Side-chain swaps in an antibody Fv modelled against a GYD domain-containing protein

An arginine on a helix of the GYD domain-containing protein from a Chloroflexota bacterium meets several light-chain residues of the starting antibody Fv. The heavy chain covers a neighbouring strand surface, where hydrophobic side chains lie beside a lysine and a glutamate. All structures and binding effects here are computed from modelled interfaces, not measured.

Target: MPVYVSLINLTDQGAKSIKDDPARVRAASRIAEREGCKMLAEWWTMGPYDAIMITEAPDDETINRFLLGAARQGNIRTVTLRAFTPDEIANILARLE

Starting Fv: VH: EVQLVESGGGLVQPGGSLRLSCAASGFKSNRLDSHWVRQAPGKGLEWVGLIKPFTLETIYDPKFQDRATISADNSKNTAYLQMNSLRAEDTAVYYCARDYKGNLAYWGQGTLVTVSS VL: DIQMTQSPSSLSASVGDRVTITCRASRDIEDFLNWYQQKPGKAPKVLIYYADELEEGVPSRFSGSGSGTDYTLTISSLQPEDFATYYCLQDLDDTYTFGQGTKVEIK

Backbone model:
């Protein structure tokens, strides 16, 4: 299954209620799991982003539906990258040229 | 077809240790969390803990925190439970399970550990 | 640390009866409640997840309801294959907690 990396910033609303963020992440993880996604990791970060999330999902439509659902709550904005595992990148590189 | 198979059960002396294995096969994803659940004879289910195979993070019921170690070998798609300082009340069938879509959807057959002199 | 209290601990019923089993959590678990069935000598099998979502392949006579701290499993018309022990499981926080179980016996 595809793996995605989401770079997360809190909105002003999300930041004002930051103490609730661990509970929001737990609830979001369970909702994602109902859709067939698996939240593999979540870390809170310092720097240009406030958190990162690593998710395994069946396809782009499924992860996007989850991310839009999370975003409409008004607490976060995300930038999401499709990630390739070491095995996936090895297969891609084997066909290069 | 998906399958979980526990092994490593048997008779153990009080004060001894157990090391159980949970071998998985047929899964589309090798990133599902692995759980250990036990059941003493005639008693209810008791969650021991889990391991997240991606980060190797482990979470335990506080009751087992000091005596249990859950680990995984992702190259073998296998999770392990080690428990030390065994007592008679640790006699139980030990199940492994995998979390899928927010529930423990996949279970092994269980392996019996008997703690007796 | 979330406590789960399941009731009754056992009940006797006849085929065709409506059976109700309850679980109470020590705090709001936000519908993160699953129901499992276990027959003697077998591993548990999930029936209901997220309080009211029926697992694929589970008969429609099983249903879940409730919210907050109080949750219910209902079997609308008990069948011979439903004589088993039923467990709830909360999975809201970092630790998972089973209820103590409810044994459903033939009357």
């Amino acid at each position: 299954m595809p793996v995605y990396v989401s770079l997360i910033n809190l909105t002003d609303q999300g930041a004002k209620s930051i103490k609730d963020d661990p509970a929001r992440v737990r609830a979001a993880s369970r909702i994602a799991e109902r859709e067939g996604c698996k939240m593999l990791a979540e870390w809170w970060t310092m720097g240009p982003y406030d958190a990162i999330m690593i998710t395994e999902a069946p396809d782009d439509e499924t992860i996007n539906r989850f991310l839009l659902g999370a975003a409409r709550q008004g607490n976060i904005r995300t930038v999401t990258l499709r990630a390739f595992t070491p095995d996936e990148i090895a297969n891609i590189l084997a066909r290069l040229e | 077809e998906v399958q979980l198979v526990e092994s490593g059960g048997g008779l153990v002396q009080p004060g001894g240790s157990l090391r159980l294995s949970c071998a998985a096969s047929g899964f589309k994803s090798n990133r599902l969390d692995s759980h250990w659940v036990r059941q003493a004879p005639g008693k209810g289910l008791e969650w021991v803990g889990l391991i997240k195979p991606f980060t190797l993070e482990t979470i335990y019921d506080p009751k087992f925190q000091d005596r249990a170690t859950i680990s995984a070998d992702n190259s073998k798609n296998t999770a392990y439970l080690q428990m030390n300082s065994l007592r008679a009340e640790d006699t139980a069938v030990y199940y492994c399970a995998r979390d899928y879509k927010g529930n423990l959807a996949y279970w092994g057959q269980g392996t019996l550990v008997t703690v007796s002199s | 640390d979330i406590q789960m209290t399941q009731s009754p601990s056992s009940l006797s019923a006849s085929v065709g009866d409506r059976v109700t089993i309850t679980c109470r959590a020590s705090r709001d678990i936000e519908d993160f409640l699953n129901w499992y069935q276990q027959k003697p000598g077998k591993a548990p099998k999930v029936l209901i997840y997220y309080a009211d979502e029926l697992e694929e392949g589970v008969p429609s006579r099983f249903s879940g309801s409730g919210s907050g701290t109080d949750y219910t499993l209902t079997i609308s018309s008990l069948q011979p294959e439903d004589f088993a022990t039923y467990y709830c499981l909360q999975d809201l926080d970092d630790t998972y907690t089973f209820g103590q179980g409810t044994k459903v016996e033939i009357k």

Numbering is sequential along each chain. Each mutant is compared with the template, the best design up to that point.

Light-chain D91W is predicted to bind worse. This CDR-L3 aspartate lies against target Arg30 and hydrogen-bonds to it through the backbone. The mutant has no reliable pose, but a bulky, neutral indole plausibly suits the arginine less than a compact acid does.

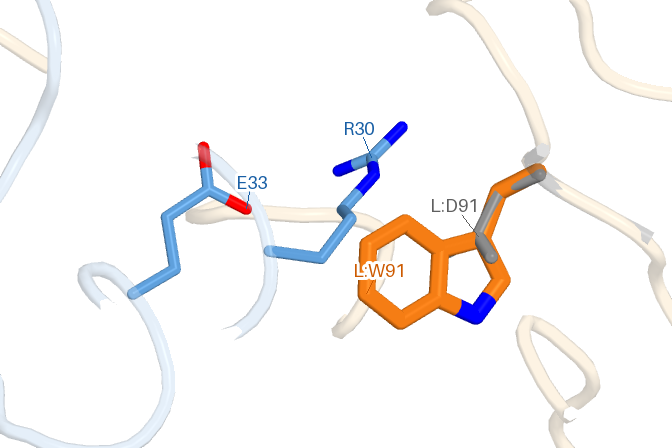
Light-chain D91W is overlaid on the template pose near target Arg30 and Glu33, with the old side chain gray, the new one orange and target residues blue. Dashes in these pictures mark polar contacts in a single prediction; a bond that most other predictions lack is treated as absent in the text.

Heavy-chain S29D, in CDR-H1, is expected to reduce affinity. The serine hydrogen-bonds to target Glu56, whereas an aspartate would bring one negative charge up to another. Repulsion is a likely cause, though the mutant's placement is uncertain.

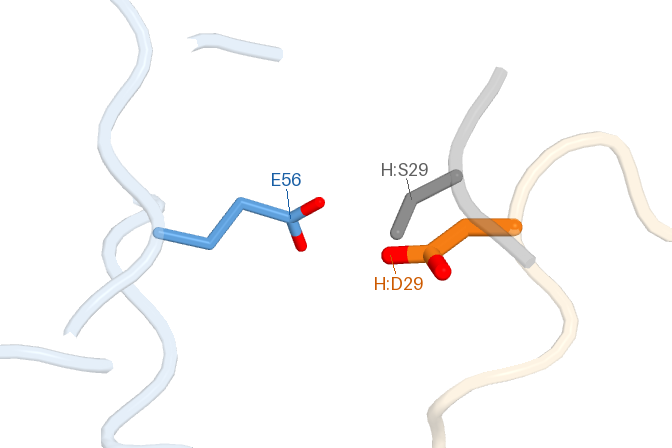
Heavy-chain S29D is shown with target Glu56.

Light-chain F32Y/L92D/T95P is predicted to boost binding and becomes the template. In CDR-L1, Tyr32 rests on target Arg30 as the phenylalanine did. In CDR-L3, Leu92 had no stable contact, but Asp92 forms a salt bridge and a backbone hydrogen bond with that arginine, while position 95 makes no lasting contact before or after. The added charge pair is an appealing explanation, but no swap is tested alone.

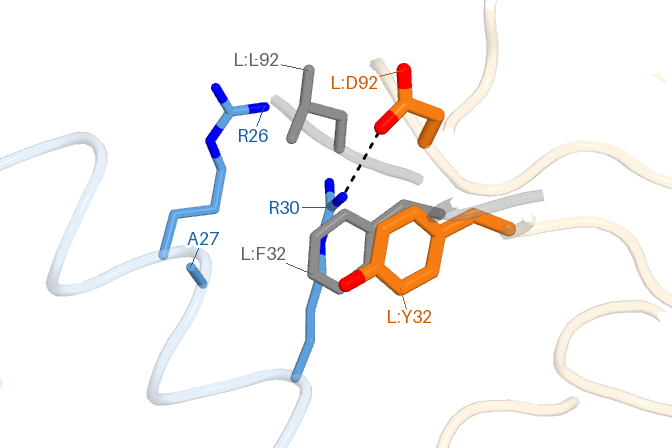
Light-chain L92D and F32Y are shown with target Arg26, Ala27 and Arg30.

Heavy-chain D33Y/Y100W with light-chain Y32G is far inferior by the score, and no dependable pose emerges. Heavy-chain Asp33 had a salt bridge to target Lys38, heavy-chain Tyr100 grazed target Gly36, and light-chain Tyr32 covered target Arg30. Losing the charge pair or the ring could each be costly.

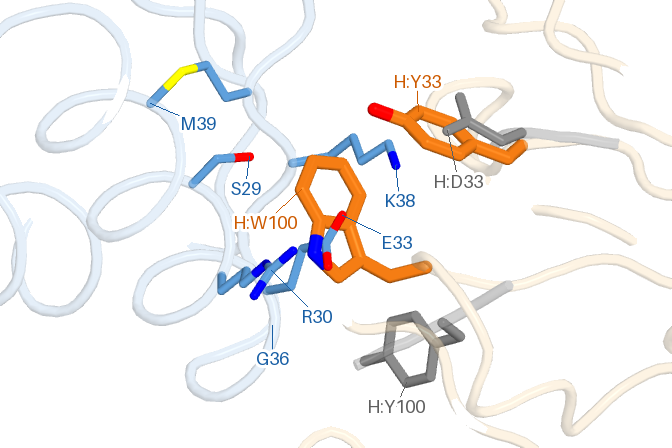
Heavy-chain Y100W and D33Y are overlaid on the template pose near target Glu33, Gly36 and Lys38.

Heavy-chain S29Y/F54W/K101T is much less likely to bind, by the model. Besides the serine that bonds to target Glu56, it replaces the CDR-H2 phenylalanine nestled against target Leu40, Ala41 and Ile54, and the CDR-H3 lysine lying on target Gly36. Larger rings may crowd the strands and threonine may fall short of the loop, but the pose is unresolved and the effects cannot be separated.

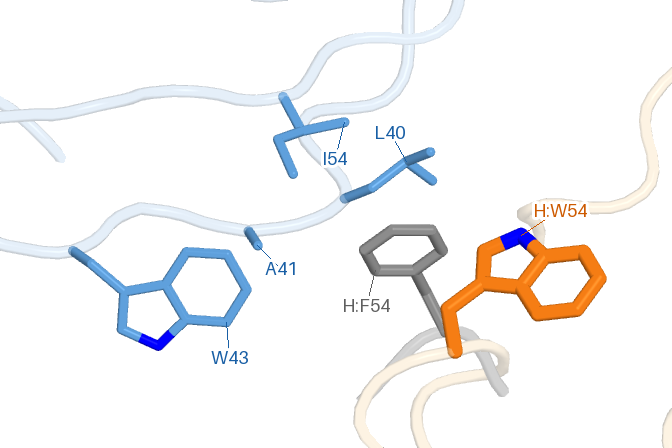
Heavy-chain F54W is overlaid on the template pose near target Leu40, Ala41, Trp43 and Ile54.

Heavy-chain S29N/R31K/Y100L is predicted to diminish binding sharply, leaving no trustworthy pose. In the template, heavy-chain Arg31 lies across target Leu40 and forms a salt bridge with target Glu56, the serine's partner. The mutant thus alters two contacts to one glutamate, along with the light touch on target Gly36, and keeping a positive charge does not rescue the combination.

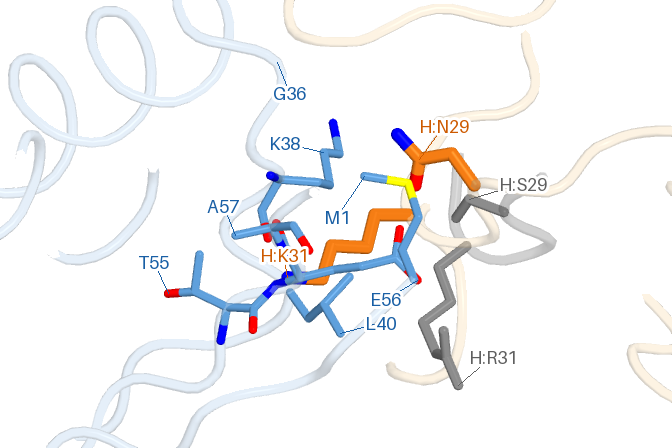
Heavy-chain R31K and S29N are overlaid on the template pose near target Met1, Leu40 and Glu56.

On its own, heavy-chain S29Y is predicted to bind worse. Tyrosine retains a hydroxyl but carries it much farther from the backbone, probably too far to reproduce the serine's bond to target Glu56. Its own contacts cannot be assigned with confidence.

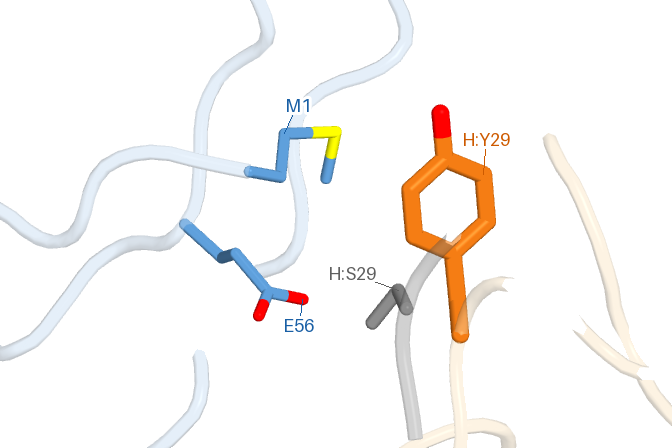
Heavy-chain S29Y is shown with target Met1 and Glu56.

Heavy-chain R31Y is expected to enhance affinity and is carried forward. The tyrosine gives up the salt bridge to target Glu56 but stays against target Leu40, and heavy-chain Lys28 gains a backbone-to-backbone hydrogen bond with target Met1. A flat ring may cover the leucine better than a flexible, charged side chain does.

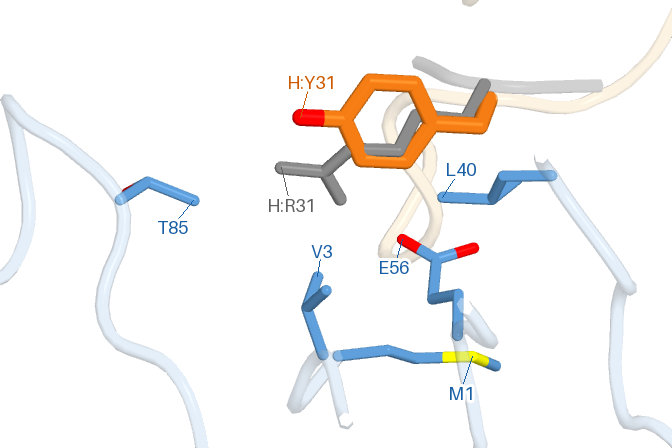
Heavy-chain R31Y is shown with target Met1, Val3, Leu40, Glu56 and Thr85.

Heavy-chain D33N is far less likely to bind, by the model, which cannot settle on a pose. Asparagine nearly matches aspartate in shape but cannot form its salt bridge with target Lys38. The charge at this CDR-H1 position therefore appears essential.

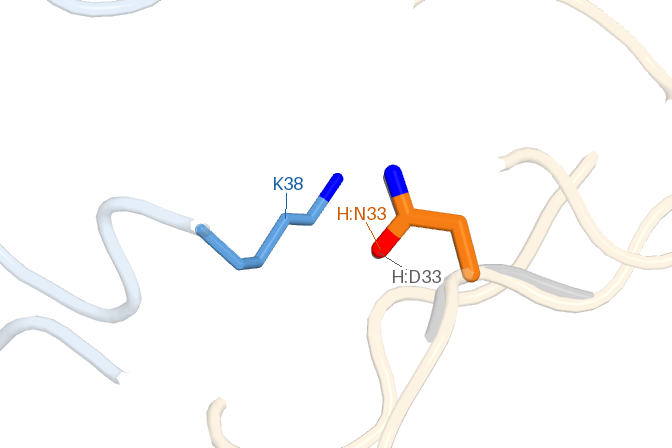
Heavy-chain D33N is overlaid on the template pose near target Lys38.

Heavy-chain K28I/K101G with light-chain Y32L is expected to reduce affinity greatly. The swaps change the residue whose backbone bonds to target Met1, remove the side chain on target Gly36, and exchange the ring on target Arg30 for an aliphatic group. Any of these could contribute, and no clear pose is available to distinguish them.

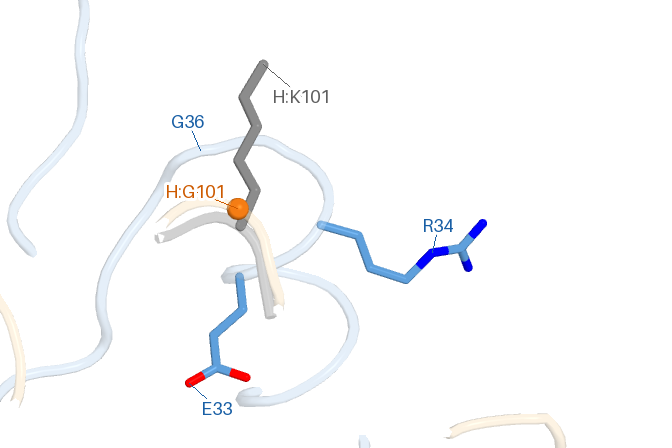
Heavy-chain K101G is overlaid on the template pose near target Glu33, Arg34 and Gly36.

Heavy-chain N30K leaves predicted binding about the same and is not kept. Both residues hydrogen-bond to target Glu56 through the backbone, which probably explains why the side chain matters little.

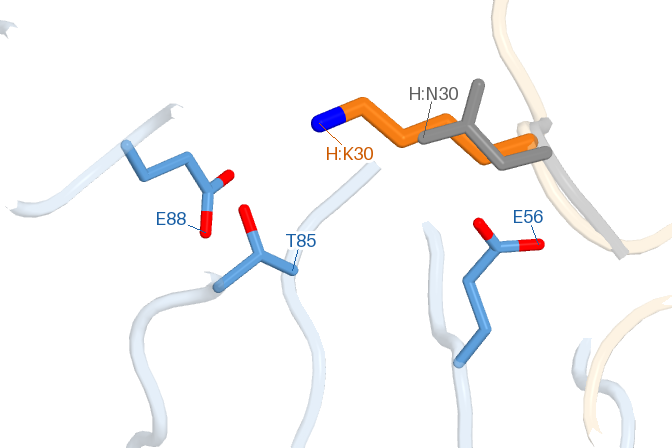
Heavy-chain N30K is shown with target Glu56, Thr85 and Glu88.

Heavy-chain S29Y, now in the template carrying heavy-chain Tyr31, is predicted to bind far worse. The serine bonded to target Glu56 is again replaced, and the pose is again indeterminate. The position seems to need a small hydrogen-bond donor in either background.

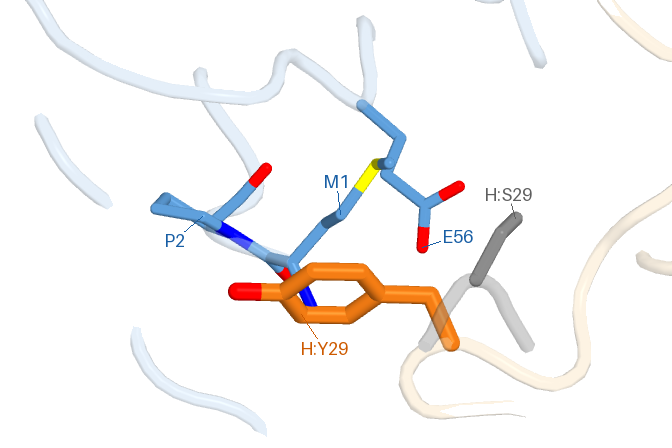
Heavy-chain S29Y is overlaid on the template pose near target Met1, Pro2 and Glu56.

Heavy-chain Y31F is comparable by the score, so the tyrosine stays. Phenylalanine keeps the contact with target Leu40 and also touches target Glu56, while light-chain Tyr50 gains a hydrogen bond to target Arg34. The tie suggests that the ring matters more than its hydroxyl.

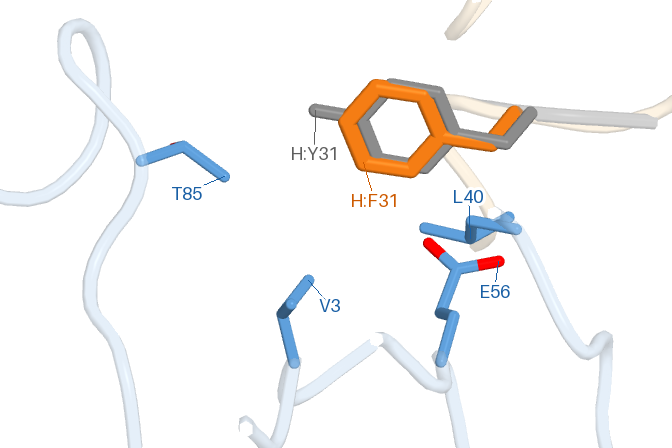
Heavy-chain Y31F is shown with target Val3, Leu40, Glu56 and Thr85.

Heavy-chain D99R, in CDR-H3, is predicted to bind better and joins the template. The aspartate sat close to the like-charged target Glu33, whereas arginine lies along that glutamate and forms a salt bridge with it. An unfavourable approach between heavy-chain Lys52 and target Lys38 also disappears. These gains apparently outweigh the new arginine's nearness to target Arg30.

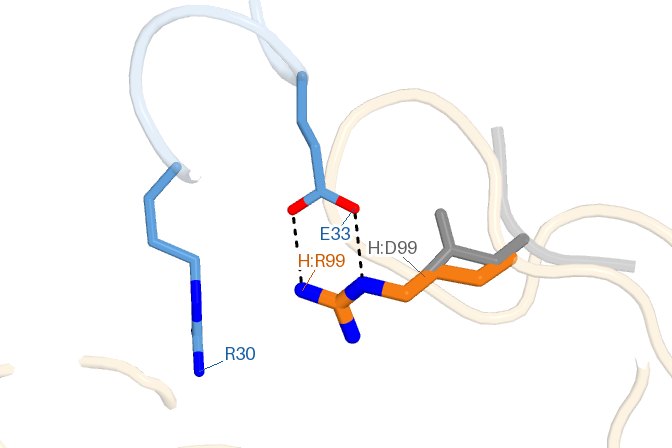
Heavy-chain D99R is shown with target Arg30 and Glu33.

Light-chain D94E makes little difference to expected affinity and is set aside. Neither acid holds a contact with the target, so lengthening this CDR-L3 side chain has no evident partner to affect.

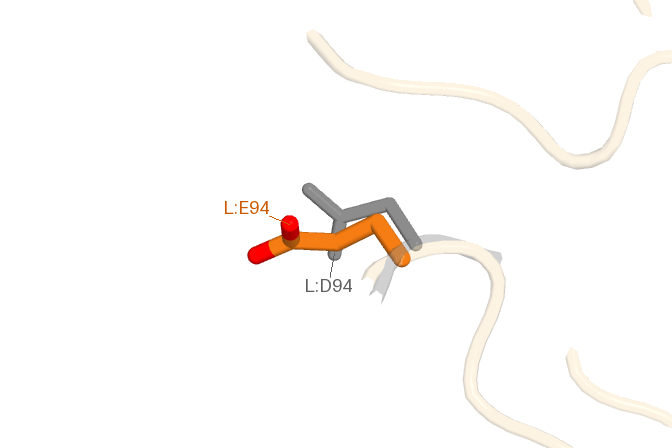
Light-chain D94E is shown with no target residue close enough to draw.

Heavy-chain Y31T is predicted to diminish binding and is dropped. Threonine touches target Leu40 and Glu56, as tyrosine does in the current template, and adds a hydrogen bond to the glutamate. However, heavy-chain Ser29 loses contact with target Met1, and heavy-chain Asn30 loses its backbone bond to target Glu56. An aromatic ring may seat the whole loop better.

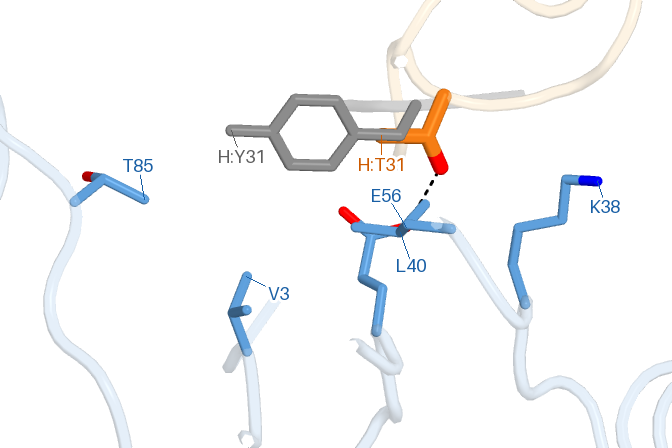
Heavy-chain Y31T is shown with target Val3, Lys38, Leu40, Glu56 and Thr85.

The best design combines heavy-chain R31Y/D99R with light-chain F32Y/L92D/T95P. It is predicted to bind far better than the starting Fv, with moderate confidence in the modelled interface.

Final Fv: VH: EVQLVESGGGLVQPGGSLRLSCAASGFKSNYLDSHWVRQAPGKGLEWVGLIKPFTLETIYDPKFQDRATISADNSKNTAYLQMNSLRAEDTAVYYCARRYKGNLAYWGQGTLVTVSS VL: DIQMTQSPSSLSASVGDRVTITCRASRDIEDYLNWYQQKPGKAPKVLIYYADELEEGVPSRFSGSGSGTDYTLTISSLQPEDFATYYCLQDDDDPYTFGQGTKVEIK

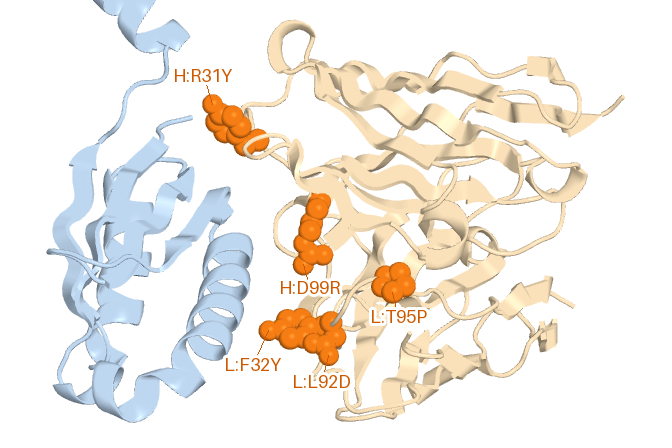
The final complex is shown with the target pale blue, the binder pale orange and the side chains that differ from the start as orange spheres.

The predictions favour a binder that answers this target's charges individually. Target Lys38 calls for an acid at heavy-chain 33, and target Glu33 prefers arginine to aspartate at heavy-chain 99. The light chain meets the helical arginines with acids and rings: in the final model, its Asp91 and Tyr32 engage target Arg30, its Asp92 now pairs with target Arg26, and its Glu53 and Tyr50 meet target Arg34.

On the strands, the predictions favour tyrosine or phenylalanine at heavy-chain 31 over target Leu40, and a small serine at heavy-chain 29 beside target Glu56. Heavy-chain Phe54 on the hydrophobic patch and heavy-chain Lys101 on target Gly36 complete the interface, though neither is varied alone. The changes to avoid are acid or bulk at heavy-chain 29, threonine at heavy-chain 31, a neutral residue at heavy-chain 33 and tryptophan at light-chain 91.